Target, a DUF4939 domain-containing protein from Astatotilapia calliptera: LEGDSSHPAPQETLAAATAGPSSAATPSSDGPLPSPEPFTGETEKCSGFLAQCSLIFCEQRRFHNNDGAKIAFFVQMLRDRALKWAQVVLNSDPEISFERFVASFKTVFNREECHM

Starting design, a 69-residue minibinder: SSELEEAMDIMMDFIEELLKEARKILKKSGGNNPESIEKALMILKQAGAKMKEMIKILKKAMKKEAKKQ

The site is largely helical. The target's Trp85, Val88, Val89, Val108 and Phe109 offer nonpolar surface, bordered by polar residues such as Lys84, Asp93 and Ser104 and by a loop that includes Arg111 and Cys114. The binder meets it with two helices.

All structures and binding effects here are computed predictions, not experimental measurements. Every substitution is made in the binder and compared with the current lead, initially the starting design.

## Trial 1: positions 4 and 10

Leucine 4 to asparagine is paired with isoleucine 10 to alanine. Leu4 grazes the target's Val88, while Ile10 rests against its Arg81 and Phe109. Predicted binding is greatly reduced, and no reliable bound arrangement emerges. Both substitutions remove nonpolar surface, a plausible cause, though their effects cannot be separated.

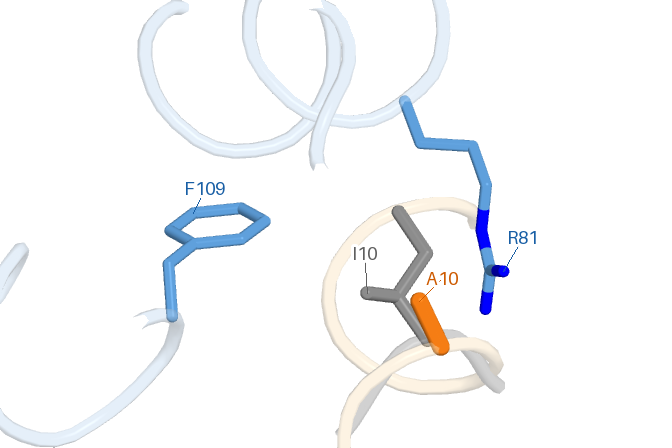
Isoleucine 10 to alanine, overlaid on the earlier pose near Arg81 and Phe109, with the old side chain gray, the new one orange and target residues blue. Here and below, any dashes link polar atoms that lie close in one sampled model; the text goes by what most predictions agree on, which may be fewer bonds.

## Trial 2: positions 42 and 53

This trial changes methionine 42 to glutamine and glutamate 53 to alanine. Met42 lies against the target's Glu112 and Cys114; Glu53 hydrogen-bonds to its Ser104 and touches Thr107 and Val108. Predicted binding falls sharply, leaving the binder's placement uncertain. Alanine cannot supply that hydrogen bond, but either substitution could be responsible.

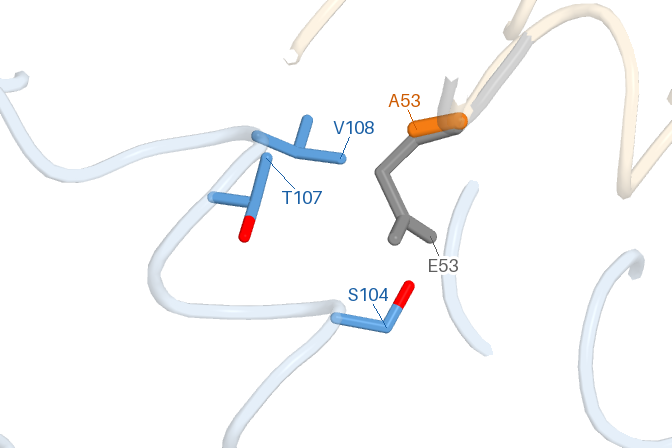
Glutamate 53 to alanine, overlaid on the earlier pose beside target Ser104, Thr107 and Val108.

## Trial 3: positions 43 and 53

Isoleucine 43 to threonine alters a marginal contact with the target's Arg111, and glutamate 53 to arginine replaces the partner of its Ser104. The pair greatly reduces predicted binding, with no dependable pose. A longer, oppositely charged side chain may suit position 53 poorly, although threonine could contribute.

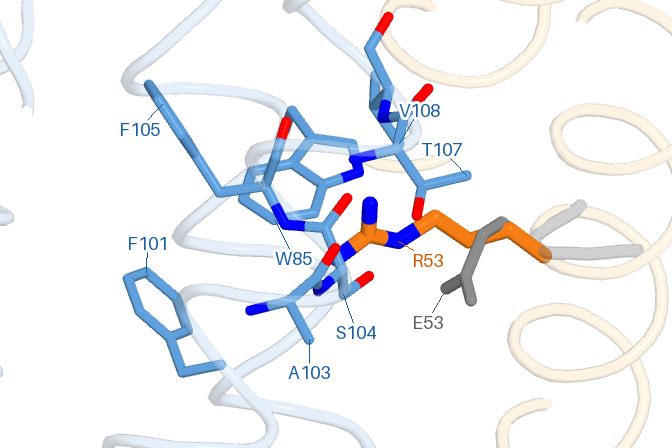
Glutamate 53 to arginine, overlaid on the earlier pose near target Trp85, Ser104, Thr107 and Val108.

## Trial 4: position 53

Glutamate 53 to glutamine is tested alone, again opposite the target's Ser104. Predicted binding is greatly reduced, and the complex cannot be modelled with confidence. Glutamine keeps the size and can still form hydrogen bonds, so the position probably needs the carboxylate itself, a charged and stronger acceptor.

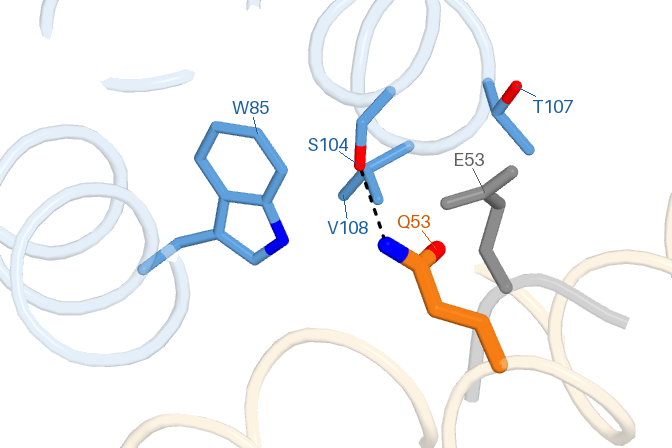
Glutamate 53 to glutamine, with target Trp85, Ser104, Thr107 and Val108.

## Trial 5: positions 42 and 64

Methionine 42 to serine accompanies lysine 64 to alanine. Met42 contacts the target's Glu112 and Cys114, and Lys64 hydrogen-bonds to the backbone of its Asn91. Predicted binding is improved, and this variant becomes the current lead. Ser42 only brushes the target's Cys114, while Ala64 settles against its Ser92. Shorter side chains may let the second helix seat more comfortably, but neither earns separate credit.

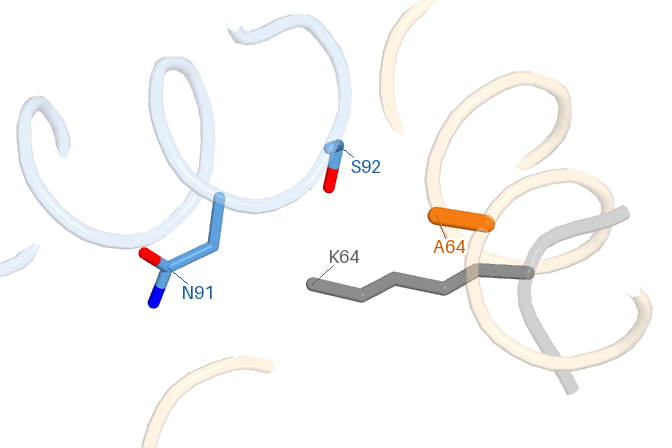
Lysine 64 to alanine, with target Asn91 and Ser92.

## Trial 6: position 4

Leucine 4 to methionine changes a residue that just reaches the target's Val88. Predicted binding is reduced. Met4 makes fuller contact with that valine, so the contacts do not explain the loss.

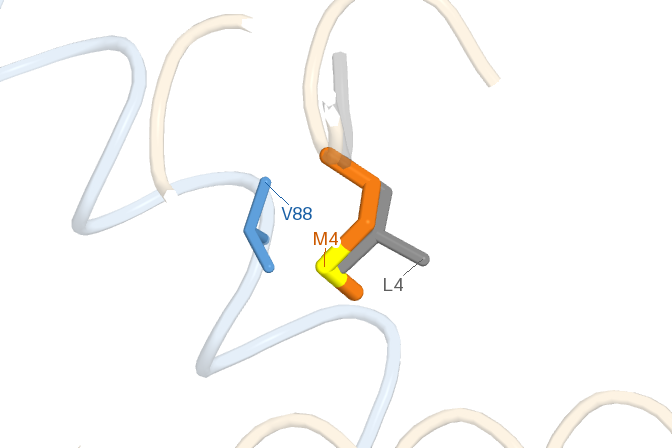
Leucine 4 to methionine, with target Val88.

## Trial 7: positions 4 and 6

Leucine 4 to histidine, near the target's Val88, comes with glutamate 6 to lysine. Glu6 lies along the target's Lys84 and forms a salt bridge with it. Predicted binding drops steeply, and no trustworthy pose remains. Lysine could turn that attraction into repulsion, though losing Leu4 may also matter.

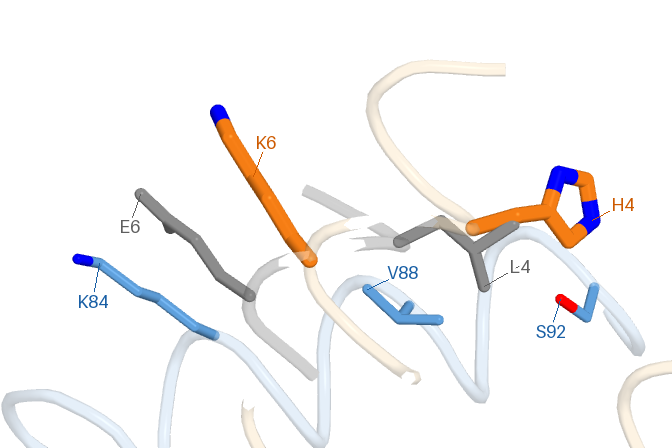
Leucine 4 to histidine and glutamate 6 to lysine, with target Lys84, Val88 and Ser92.

## Trial 8: position 3

The substitution is glutamate 3 to glutamine. In the current lead, Glu3 skims the target's Gln87, Val88 and Asn91. Predicted binding is improved, and Gln3 is carried forward. It hydrogen-bonds to the target's Gln87. An amide both donates and accepts hydrogen bonds, which may suit this uncharged patch better than a carboxylate.

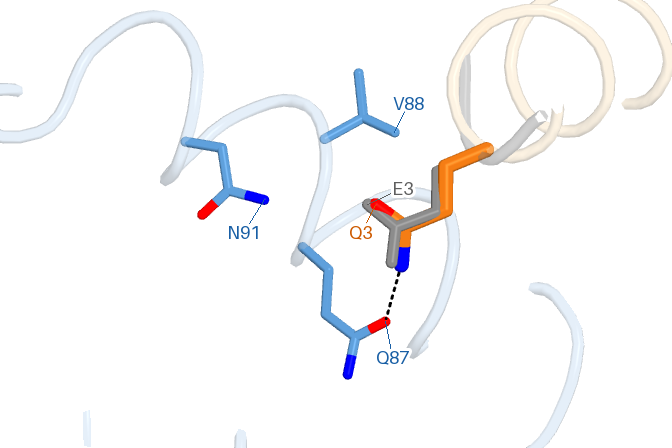
Glutamate 3 to glutamine, with target Gln87, Val88 and Asn91.

## Trial 9: positions 38 and 67

Glutamate 38 to methionine and lysine 67 to alanine replace two residues with no lasting target contact. Together they improve predicted binding, and both join the current lead. Met38 reaches the target's Met116, while Ala67 stays clear. The added nonpolar contact is a likely reason, although neither substitution is tested alone.

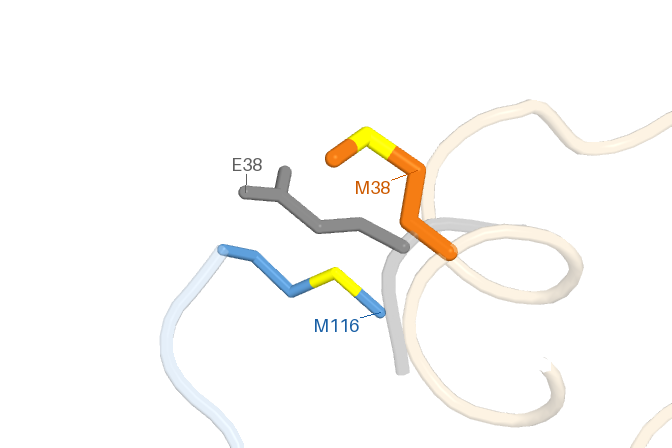
Glutamate 38 to methionine, with target Met116.

## Trial 10: positions 18 and 68

Leucine 18 to aspartate is combined with lysine 68 to asparagine. Leu18 leans on the target's Arg111; Lys68 has no regular partner. Predicted binding is reduced, and neither new residue holds a target contact. The binder's Glu21 loses its salt bridge to Arg111, and its Lys50 still touches the target's Thr107 and Val108 but no longer hydrogen-bonds to their backbone. Leucine may help hold this region in place.

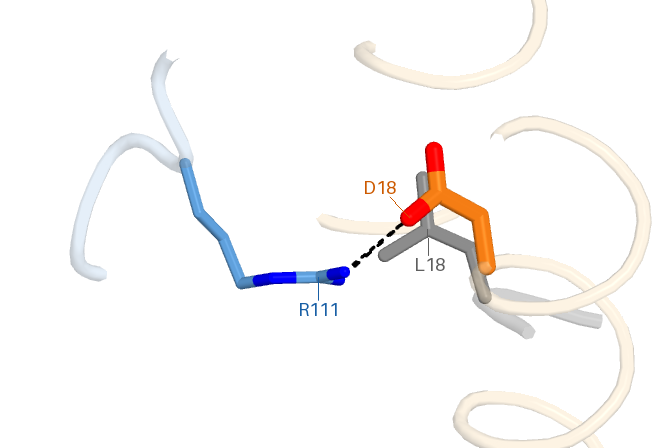
Leucine 18 to aspartate, with target Arg111.

## Trial 11: positions 18 and 60

Leucine 18 to aspartate, opposite the target's Arg111, now accompanies lysine 60 to alanine, at a salt bridge with its Asp93. Again predicted binding is reduced. Asp18 finds no partner, and Ala60 touches the target's Ser92 instead. The binder's Lys50 loses the same backbone bonds, and its Ser42 leaves the target's Cys114. The recurring loss at Lys50 points toward the shared aspartate.

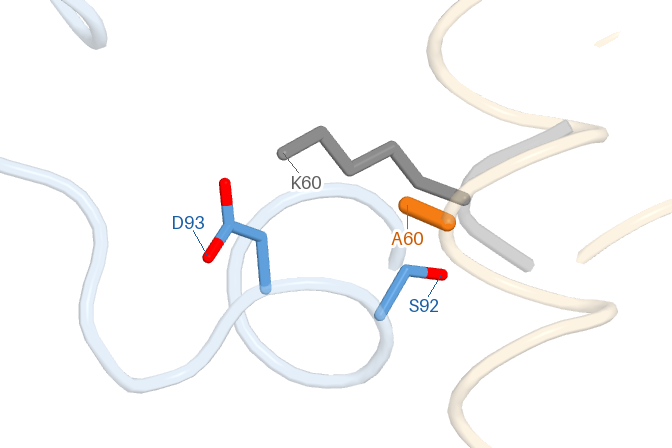
Lysine 60 to alanine, with target Ser92 and Asp93.

## Trial 12: positions 11 and 53

Here methionine 11 to isoleucine joins glutamate 53 to valine. Met11 contacts the target's Trp85 and Val108, and Glu53 bonds to its Ser104. Predicted binding is greatly reduced. Ile11 keeps both partners, while Val53 touches the target's Thr107 and Val108 but loses Ser104. The binder's Met38, Ile57 and Ala64 also shed contacts. The missing carboxylate is a likely cause, consistent with trial 4, though isoleucine may contribute.

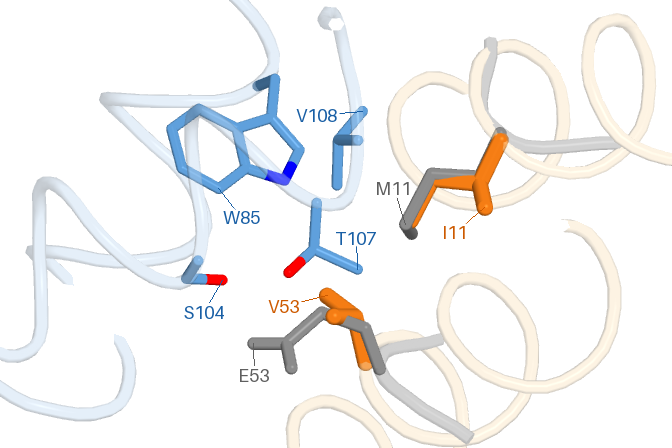
Glutamate 53 to valine and methionine 11 to isoleucine, with target Trp85, Ser104, Thr107 and Val108.

## Trial 13: positions 4 and 50

Leucine 4 to phenylalanine, beside the target's Val88, is tried with lysine 50 to methionine. Lys50 hydrogen-bonds to the backbone of the target's Thr107, Val108 and Asn110. A large reduction in predicted binding follows, without a credible pose. Lysine's ammonium group suits the carbonyls exposed at a helix end, and methionine cannot replace it, but the bulkier Phe4 may share responsibility.

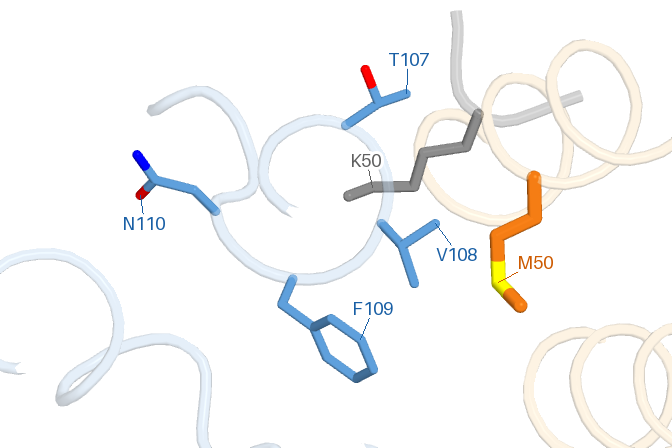
Lysine 50 to methionine, with target Thr107, Val108, Phe109 and Asn110.

## Trial 14: position 18

Leucine 18 to aspartate, at the contact with the target's Arg111, is now the only substitution. Predicted binding is reduced. Asp18 makes no stable contact, and the binder's Glu21 and Lys50 lose the same bonds as in trial 10. Despite its complementary charge, aspartate seems less useful than a nonpolar support for the arginine's long side chain.

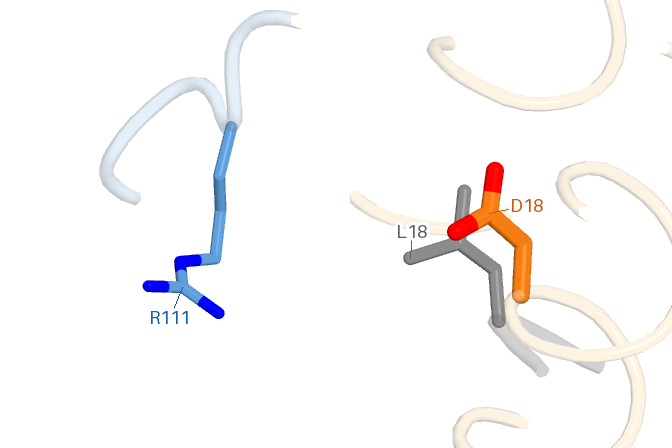
Leucine 18 to aspartate, with target Arg111.

## Trial 15: positions 3 and 60

Glutamine 3 to asparagine is paired with lysine 60 to leucine. In the current lead's model, Gln3 only lightly touches the target's Gln87, Val88 and Asn91, while Lys60 forms a salt bridge with its Asp93. Predicted binding is essentially unchanged, and the current lead stays. Asn3 bonds to the target's Gln87 and contacts Lys84; Leu60 merely grazes its Ser92 and Asp93. The binder's Met38 loses the target's Met116. Either the salt bridge matters little or gains offset losses.

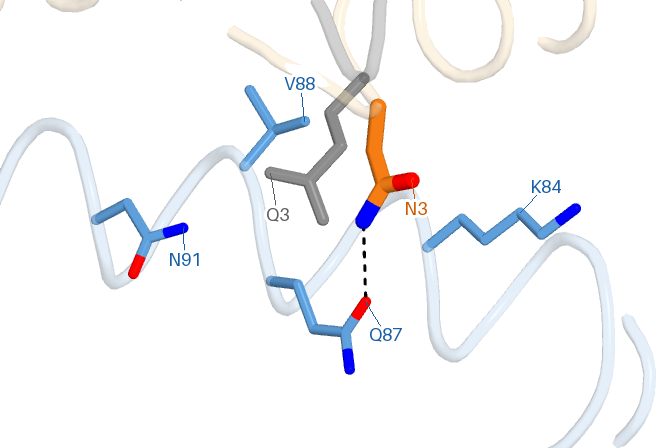
Glutamine 3 to asparagine, with target Lys84, Gln87, Val88 and Asn91.

## Trial 16: position 56

Lysine 56 to arginine changes a residue with no persistent target contact. Predicted binding stays about the same, and the substitution is not kept. Arg56 lies against the target's Arg100, where repulsion between like charges may cancel the benefit of contact.

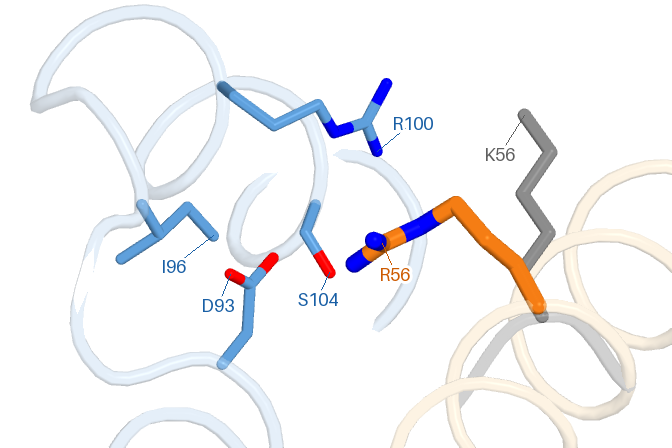
Lysine 56 to arginine, with target Asp93, Ile96, Arg100 and Ser104.

## Trial 17: positions 14 and 64

Phenylalanine 14 to methionine comes with alanine 64 to serine. Phe14 nestles against the target's Arg81, Val108 and Phe109, and Ala64 against its Ser92. Predicted binding is greatly reduced. Met14 keeps the same neighbors, Ser64 barely reaches the target's Asn91 and Ser92, and the binder's Met38 and Ser42 lose their loop contacts. A flexible chain may fill the site less well than an aromatic ring, but serine's share is unresolved.

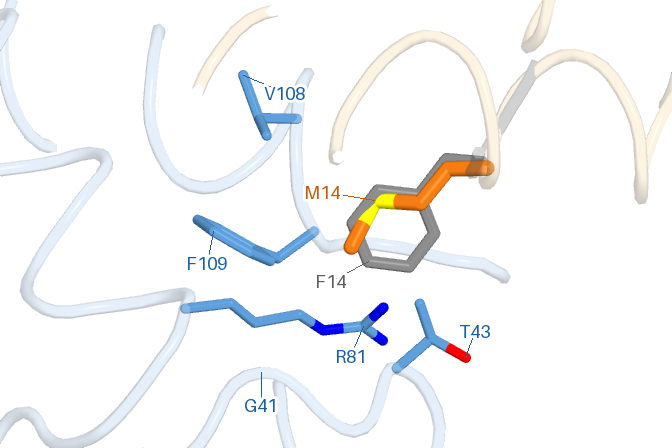
Phenylalanine 14 to methionine, with target Arg81, Val108 and Phe109.

## What the predictions favor

The best design overall is the lead from trial 9: SSQLEEAMDIMMDFIEELLKEARKILKKSGGNNPESIMKALSILKQAGAKMKEMIKILKKAMKAEAAKQ

It carries Gln3, Met38, Ser42, Ala64 and Ala67. Its interface is modelled with confidence, and predicted binding is greatly improved over the start.

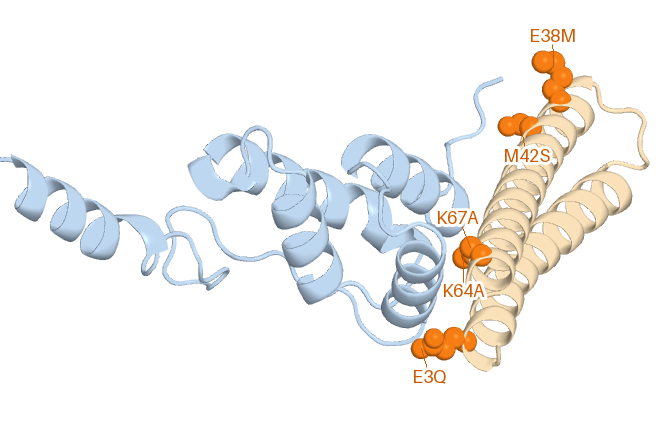
The final complex, with the target pale blue, the binder pale orange and side chains that differ from the start as orange spheres.

The predictions favor a nonpolar face on the binder's first helix, with Ile10, Met11 and aromatic Phe14 covering the target's Arg81, Trp85, Val108 and Phe109. Single substitutions support glutamate at 53, facing the target's Ser104, leucine at 18 against its Arg111, and leucine at 4. The binder's Lys50, bonded to the target backbone, and Glu6, paired with the target's Lys84, also appear worth keeping, though the evidence for them and for the nonpolar face comes from paired substitutions.

At the edges, the predictions favor a neutral amide at binder position 3 and, less certainly, methionine at 38 and small residues at 42 and 64. They argue against removing the carboxylate at 53, even for glutamine, against aspartate at 18, and against assuming that more contact at 4 or 56 will help.